User: The target is acyl carrier protein from Flavobacteriales.

Target sequence: MDEFKIRFNKLLVHKFGVHQNQIRPEAYFTKDLGADMLDIVELMLEFENEFNIAIPENEAEKLNTFGDAETYIRNVIENADS

Starting nanobody sequence: QGQLVESGGGLVQPGGSLRLSCADAGDTISLWTMAWYRQAPGKERELVARISYTGYTTYADFVKGRFTISRDNAKSTLYLQMNSLKPEDTAMYYCARIRVTASGEETPNYWGQGTRVTVSA

Predicted complex (target, then binder):
Amino acid sequence: MDEFKIRFNKLLVHKFGVHQNQIRPEAYFTKDLGADMLDIVELMLEFENEFNIAIPENEAEKLNTFGDAETYIRNVIENADS
Amino acid sequence: QGQLVESGGGLVQPGGSLRLSCADAGDTISLWTMAWYRQAPGKERELVARISYTGYTTYADFVKGRFTISRDNAKSTLYLQMNSLKPEDTAMYYCARIRVTASGEETPNYWGQGTRVTVSA
Repeated sequence: MDEFKIRFNKLLVHKFGVHQNQIRPEAYFTKDLGADMLDIVELMLEFENEFNIAIPENEAEKLNTFGDAETYIRNVIENADS
Repeated sequence: QGQLVESGGGLVQPGGSLRLSCADAGDTISLWTMAWYRQAPGKERELVARISYTGYTTYADFVKGRFTISRDNAKSTLYLQMNSLKPEDTAMYYCARIRVTASGEETPNYWGQGTRVTVSA
């Protein structure tokens, strides 16, 4: 597990109180974890701060699962590799 | 959130070398894109070198081949090895944290205090 995944999982464990094995790519923030809109806004801010990225609102709206979020954030920080 | 602190600047003769360091006293830099910028008197700050979290580096055309950016994630420290220094390298050198977007835009969003490099005969 690379450092990115370790920090990504740790943030979700702390934010939602889930066990690490519950962090499945298909799991939804809302219906599987009970996150409301405030939780989602707070989560996106925590991602931005943790990884020093910007997530515009129109892109944040598309991040509905753990997998959506993980893929998005990796792509953003890895864009610096191009 | 910590403060980026640069060190290693000084006075050197043309052809000399310096190694700049940048440490974050309060946090790890390991997942961040980091950069060195410089500002000569009367000029705008300009990118010198940047390094992604995976270690991919980019250099400004004027420093490529003479300077090497690197990072030590265990020590949360960013470095700039500067070789073959020229008088035109005289500037204030700043460590910066870079905010990245999905479109690939990179914007410095946090700066250190700077360390002065003077290259003169």

Model: The structures and binding effects here are computed predictions, so experiments might show something different.

User: Numbering each chain sequentially, the first step changes binder leucine 31 to isoleucine, serine 52 to threonine and arginine 99 to tyrosine. What happens?

Model: On the target, Leu31 rests against Phe4, Arg7 and Phe51, Ser52 contacts Ala80 and Asp81, and Arg99 contacts Ile53 and Ala54. Predicted affinity falls sharply, so the start remains the working design. No reliable pose emerges, and no single mutation can be blamed.

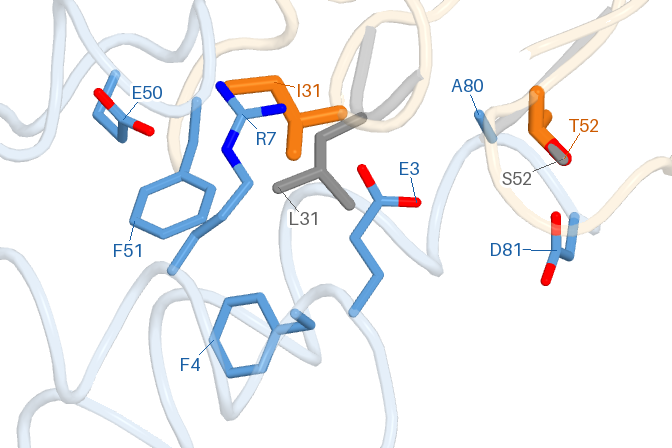
Leucine 31 to isoleucine and serine 52 to threonine are overlaid on the starting pose (old side chains gray, new orange), near target Phe4, Phe51 and Asp81 (blue). Only one of the repeated predictions is pictured each time, with dashes for its possible hydrogen bonds; a bond that most other predictions lack is treated as absent in the text.

User: What about binder valine 100 to tyrosine?

Model: Val100, in CDR3, pairs its backbone with target Asn52 and Ala54 and touches Val76. The mutation is expected to reduce affinity greatly and is dropped. There is no dependable pose, but the ring may be too bulky for that close backbone pairing.

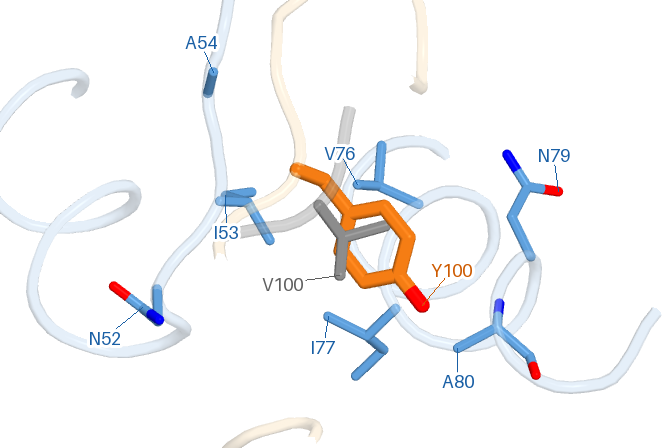
Valine 100 to tyrosine is overlaid on the starting pose, near target Asn52, Ala54 and Val76.

User: And binder serine 52 to lysine with tyrosine 56 to serine?

Model: In CDR2, Ser52 touches target Ala80 and hydrogen-bonds to Asp81, which Tyr56 also contacts. Predicted affinity rises sharply, making this the working design. Lys52 lies against target Asn79 and bonds to its backbone, while Ser56 has no lasting contact. Binder Arg50 and Thr54 lose hydrogen bonds to target Ala80 and Asp81. A long, positive side chain plausibly suits this acidic stretch, though either mutation could be responsible.

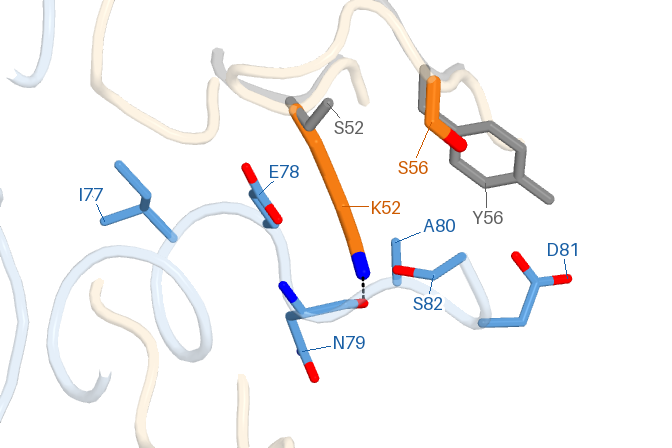
Serine 52 to lysine and tyrosine 56 to serine appear with target Asn79, Ala80 and Asp81.

User: How do binder threonine 54 to histidine and arginine 97 to glutamine fare?

Model: Thr54 sits against target Glu78, and Arg97 grazes target Asn52. Predicted affinity falls, so neither is kept. His54 adds a hydrogen bond to Glu78 and Gln97 still grazes Asn52, leaving the loss unexplained.

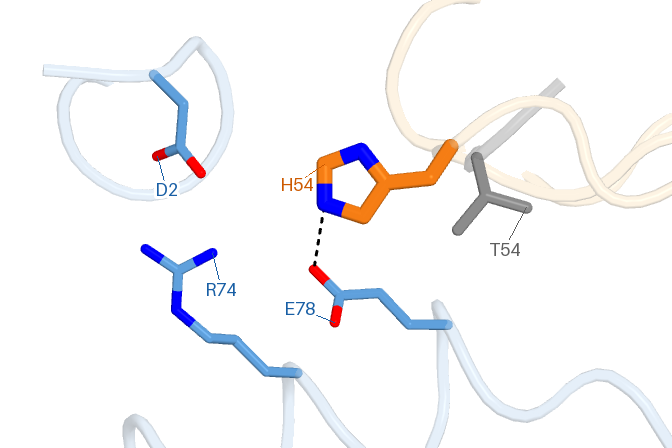
Threonine 54 to histidine is shown with target Asp2, Arg74 and Glu78.

User: What does binder threonine 58 to lysine do?

Model: Thr58, in CDR2, makes no stable contact with the target. Predicted affinity is essentially unchanged, and the working design keeps threonine. Lys58 finds no partner either, which probably explains the indifference.

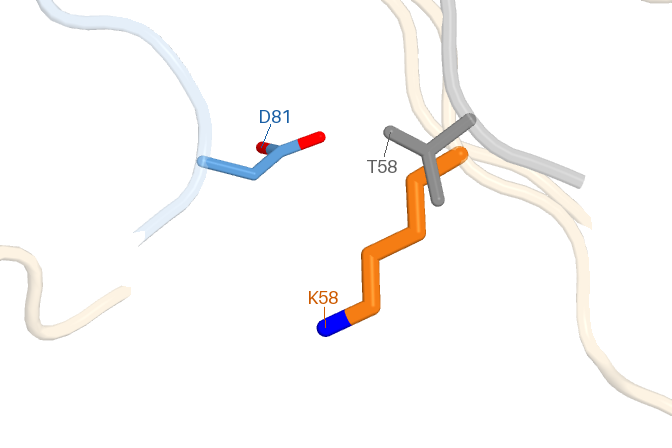
Threonine 58 to lysine is shown with target Asp81.

User: Suppose the binder changes leucine 31 to glycine, lysine 52 to phenylalanine and arginine 97 to lysine?

Model: Leu31 contacts target Glu3, Phe4, Arg7 and Phe51, Lys52 bonds to target Asn79, and Arg97 skims target Asn52. This step is expected to reduce affinity severely and is discarded. No trustworthy pose results. Losing leucine's nonpolar surface or lysine's hydrogen bond could each contribute.

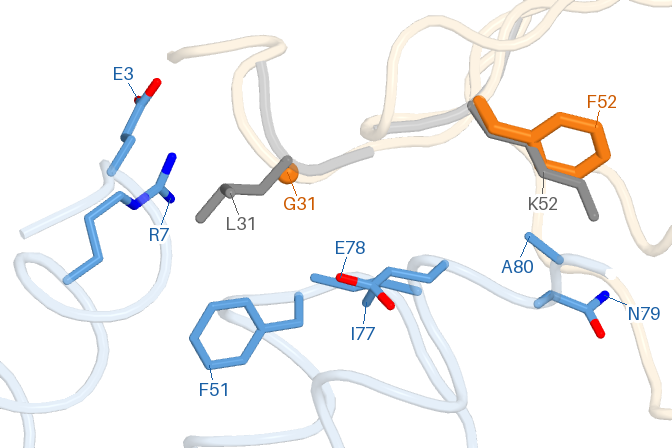
Leucine 31 to glycine and lysine 52 to phenylalanine are overlaid on the earlier pose, near target Arg7, Phe51 and Asn79.

User: What about binder tyrosine 53 to glutamate?

Model: Tyr53, in CDR2, lies against target Phe4, Ile77 and Glu78. Predicted affinity falls steeply, so tyrosine stays. The variant cannot be placed reliably, but it likely sacrifices ring packing while bringing negative charge toward Glu78.

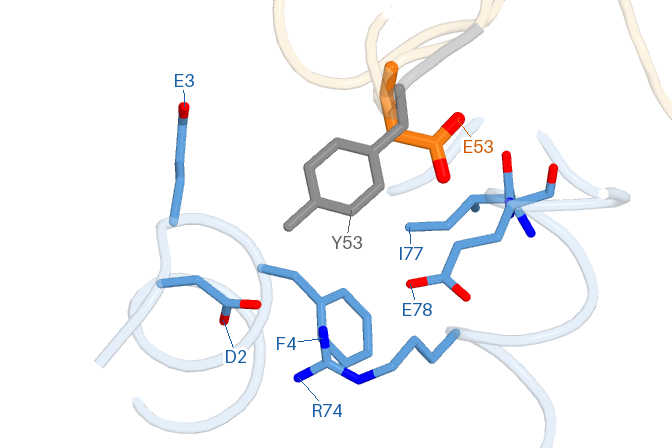
Tyrosine 53 to glutamate is overlaid on the earlier pose, near target Phe4, Ile77 and Glu78.

User: And binder tryptophan 32 to tyrosine?

Model: Trp32, in CDR1, hydrogen-bonds to the backbone of target Glu50 and touches Phe51 and Asn52. The mutation is expected to enhance affinity and joins the working design. Tyr32 makes the same contacts, so they do not explain the gain. Perhaps a less bulky side chain fits more easily.

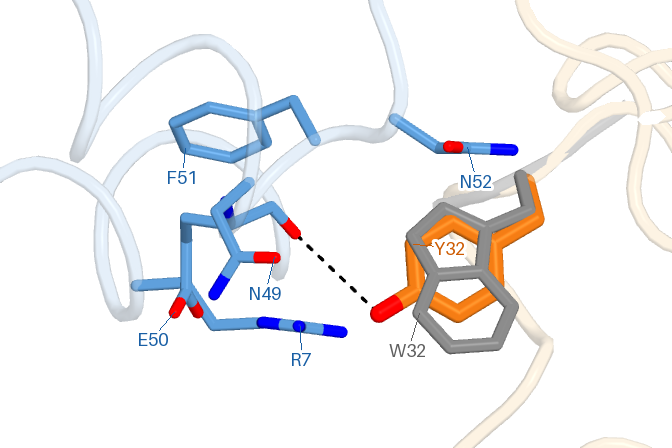
Tryptophan 32 to tyrosine appears with target Glu50, Phe51 and Asn52.

User: What follows from binder arginine 97 to histidine?

Model: Arg97, in CDR3, only brushes target Asn52. Predicted affinity falls, and the mutation is set aside. His97 has the same marginal contact, so the cause may be indirect, such as altered loop shape.

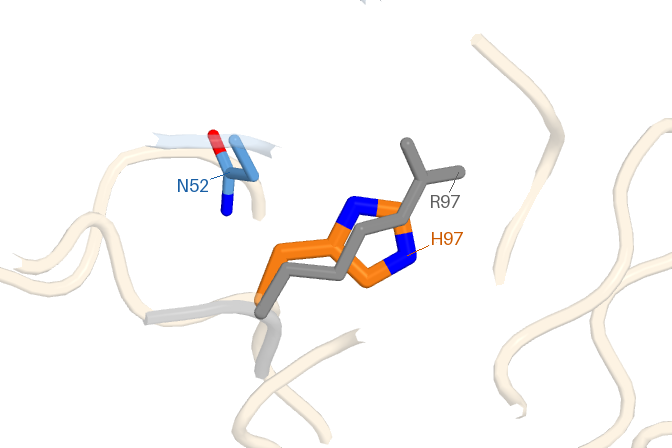
Arginine 97 to histidine is shown with target Asn52.

User: How about binder threonine 28 to aspartate, leucine 31 to alanine and valine 100 to isoleucine?

Model: Thr28 grazes target Glu3 and Arg7, while Leu31 contacts both, plus Phe4 and Phe51. Val100 touches target Ile53 and Val76 alongside its backbone bonds. Together the mutations are expected to reduce affinity, and none is kept.

Asp28 bonds through its backbone to target Arg7 but puts negative charge near Glu3, and Ala31 loses target Glu3 and Phe4. Ile100 additionally reaches target Ile77 and Ala80, and several contacts shift elsewhere. Repulsion and lost CDR1 packing may outweigh the additions.

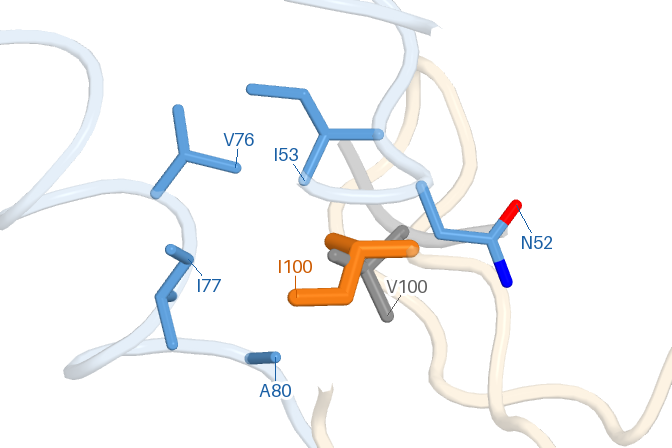
Valine 100 to isoleucine appears with target Ile53, Val76, Ile77 and Ala80.

User: What about binder tyrosine 32 to lysine, threonine 58 to lysine and arginine 97 to glycine?

Model: Tyr32 bonds to target Glu50 and touches Phe51 and Asn52, Thr58 has no steady partner, and Arg97 skims Asn52. Predicted affinity rises, and all three enter the working design.

Lys32 retains only target Asn52, Lys58 brushes target Asp81, and Gly97 still skims Asn52. Binder Ser30 gains a hydrogen bond to target Arg7. The lysines may suit this acidic target, or glycine may ease the loop's fit. Credit cannot be assigned, although Lys58 alone made little difference earlier.

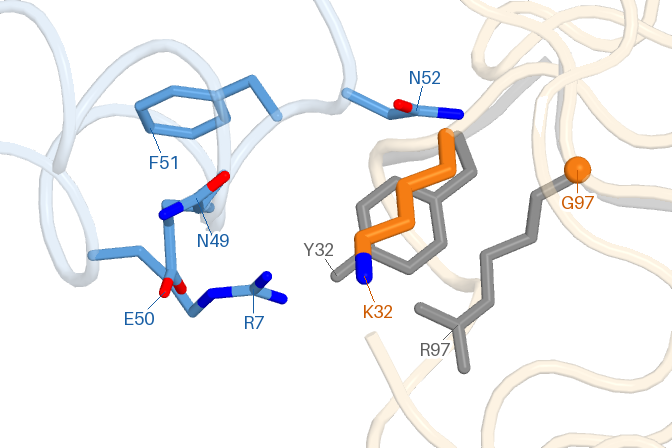
Tyrosine 32 to lysine and arginine 97 to glycine appear with target Arg7, Glu50 and Asn52.

User: And binder leucine 31 to phenylalanine, isoleucine 98 to valine and valine 100 to arginine?

Model: Leu31 covers the target patch around Phe4 and Phe51. The backbones of Ile98 and Val100 bond to target Asn52, with Val100 also holding Ala54. Predicted affinity falls sharply, and the working design stands. No convincing pose emerges, though larger side chains at 31 and 100 might crowd the interface.

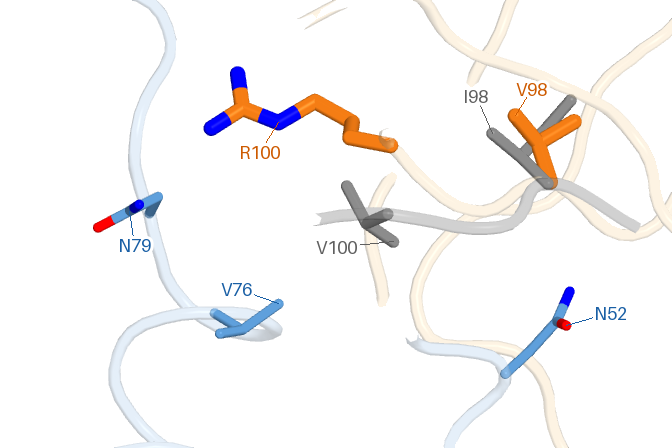
Valine 100 to arginine and isoleucine 98 to valine are overlaid on the earlier pose, near target Asn52, Val76 and Asn79.

User: What do binder serine 56 to tyrosine and isoleucine 98 to glutamine do?

Model: Ser56 now hydrogen-bonds to target Asp81, and Ile98's backbone to target Asn52. The pair is expected to reduce affinity and is dropped. Gln98 keeps the backbone bond, but Tyr56 has no stable contact and binder Ser30 loses its bond to target Arg7. Those missing hydrogen bonds may account for the decline.

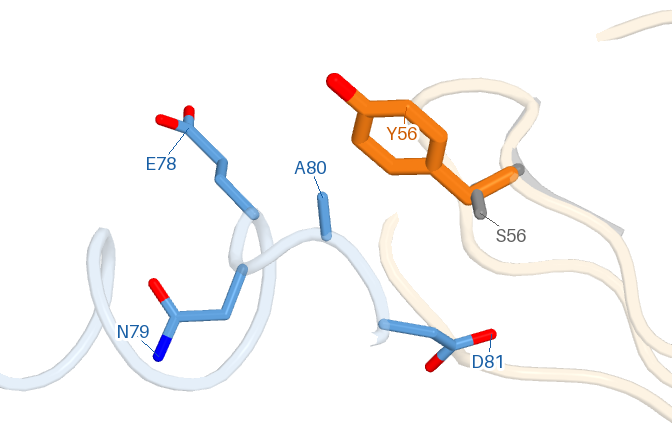
Serine 56 to tyrosine is shown with target Asn79, Ala80 and Asp81.

User: How does binder asparagine 109 to aspartate fare?

Model: Asn109, in CDR3, hydrogen-bonds to target Asn52. Predicted affinity falls, so asparagine stays. Asp109 hardly meets Asn52, and binder Arg99 also loses its packing there. The site probably prefers a neutral amide, which can donate a hydrogen bond where a carboxylate cannot.

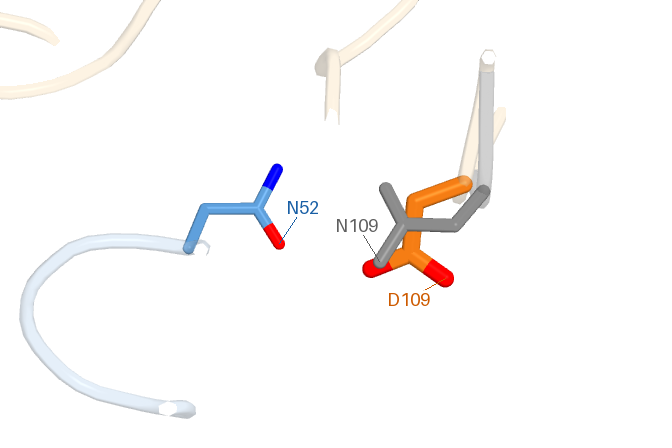
Asparagine 109 to aspartate is shown with target Asn52.

User: What about binder tyrosine 53 to glutamine with valine 100 to alanine?

Model: Tyr53 rests on target Ile77 and Glu78, while Val100 pairs with target Asn52 and Ala54. Predicted affinity falls, and both mutations are left out. Ala100 preserves the backbone bonds, Gln53 merely grazes its neighbors, and binder Lys32 comes near the similarly charged target Arg7. Thinner packing is a plausible cause, and repulsion may contribute.

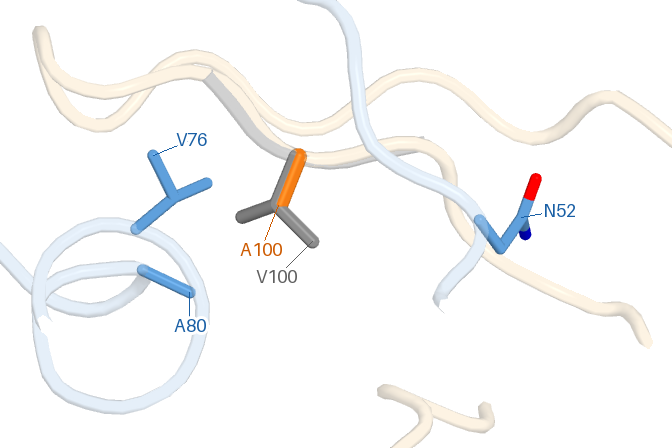
Valine 100 to alanine appears with target Asn52, Val76 and Ala80.

User: And binder tyrosine 53 to leucine?

Model: Tyr53 spans target Ile77 and Glu78. Leucine is expected to reduce affinity greatly and is not adopted. It keeps only the Ile77 contact, suggesting that hydrophobicity alone cannot replace tyrosine's broad ring.

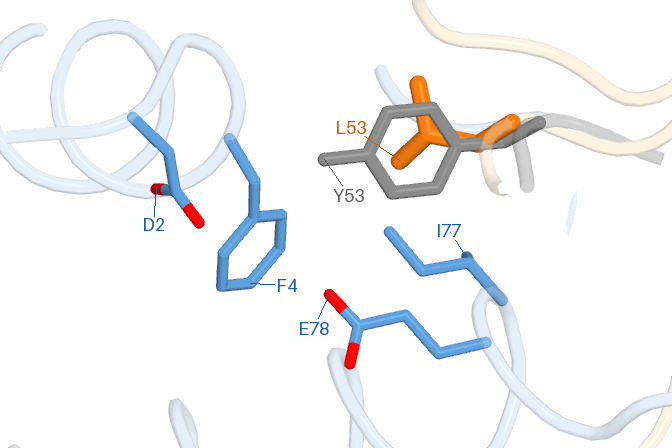
Tyrosine 53 to leucine is shown with target Phe4, Ile77 and Glu78.

User: What happens with binder arginine 99 to histidine, threonine 101 to leucine and tyrosine 110 to leucine?

Model: Arg99 lies along target Asn52, Ile53 and Ala54. Thr101 brushes target Ala54 and Val76, and Tyr110 brushes Asn52. Predicted affinity falls steeply, leaving the working design unchanged.

His99 loses target Ala54 but bonds to Ile53's backbone, and both leucines remain peripheral. Among other shifts, binder Ala102 moves from target Tyr72 to Pro56. CDR3 may be seated differently, though the contacts hardly explain so large a loss.

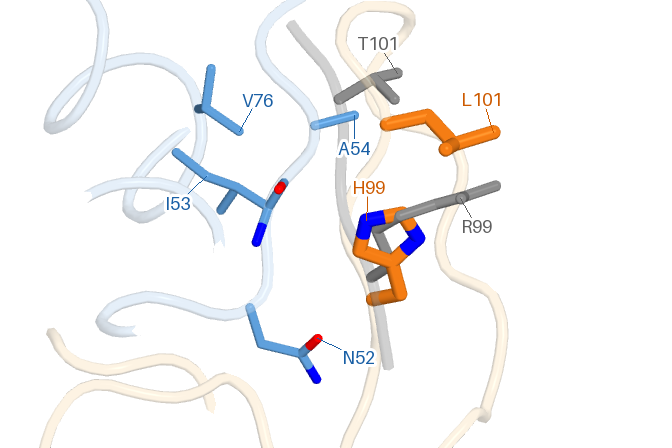
Arginine 99 to histidine and threonine 101 to leucine appear with target Asn52, Ile53, Ala54 and Val76.

User: Which design ranks best overall?

Model: The working design carrying Lys32, Lys52, Ser56, Lys58 and Gly97 does, with predicted affinity far above the start.

Its sequence is: QGQLVESGGGLVQPGGSLRLSCADAGDTISLKTMAWYRQAPGKERELVARIKYTGSTKYADFVKGRFTISRDNAKSTLYLQMNSLKPEDTAMYYCAGIRVTASGEETPNYWGQGTRVTVSA

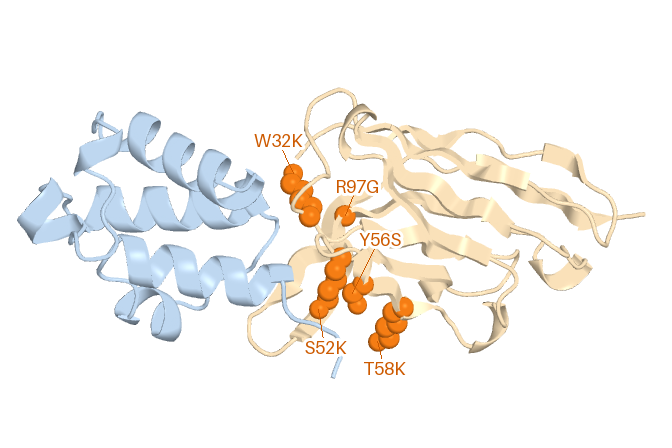
The whole complex shows the target in pale blue and the binder in pale orange, with side chains that differ from the start as orange spheres.

User: What does this target want from a binder?

Model: The predictions favor a CDR3 whose backbone at 98 and 100 bonds to the target's Asn52 to Ala54 loop, supported by an amide at 109. Compact Val100 and long Arg99 accompany that pairing, and Ala102 meets target Tyr72.

Elsewhere they favor a medium-sized aliphatic Leu31 against target Phe4 and Phe51, and an aromatic Tyr53 across target Ile77 and Glu78. Binder Ser30 supplies hydrogen bonds to target Glu3 and Arg7. Positive and small polar side chains appear to suit target Asp81, which in the best design forms salt bridges with binder Arg50 and Lys52 and a hydrogen bond with Ser56.

The predictions disfavor tyrosine at binder position 100, glutamate or leucine at 53, aspartate at 109 and histidine at 97. Preferences at 31, 52, 56 and 99 are less certain, because those positions change only alongside others.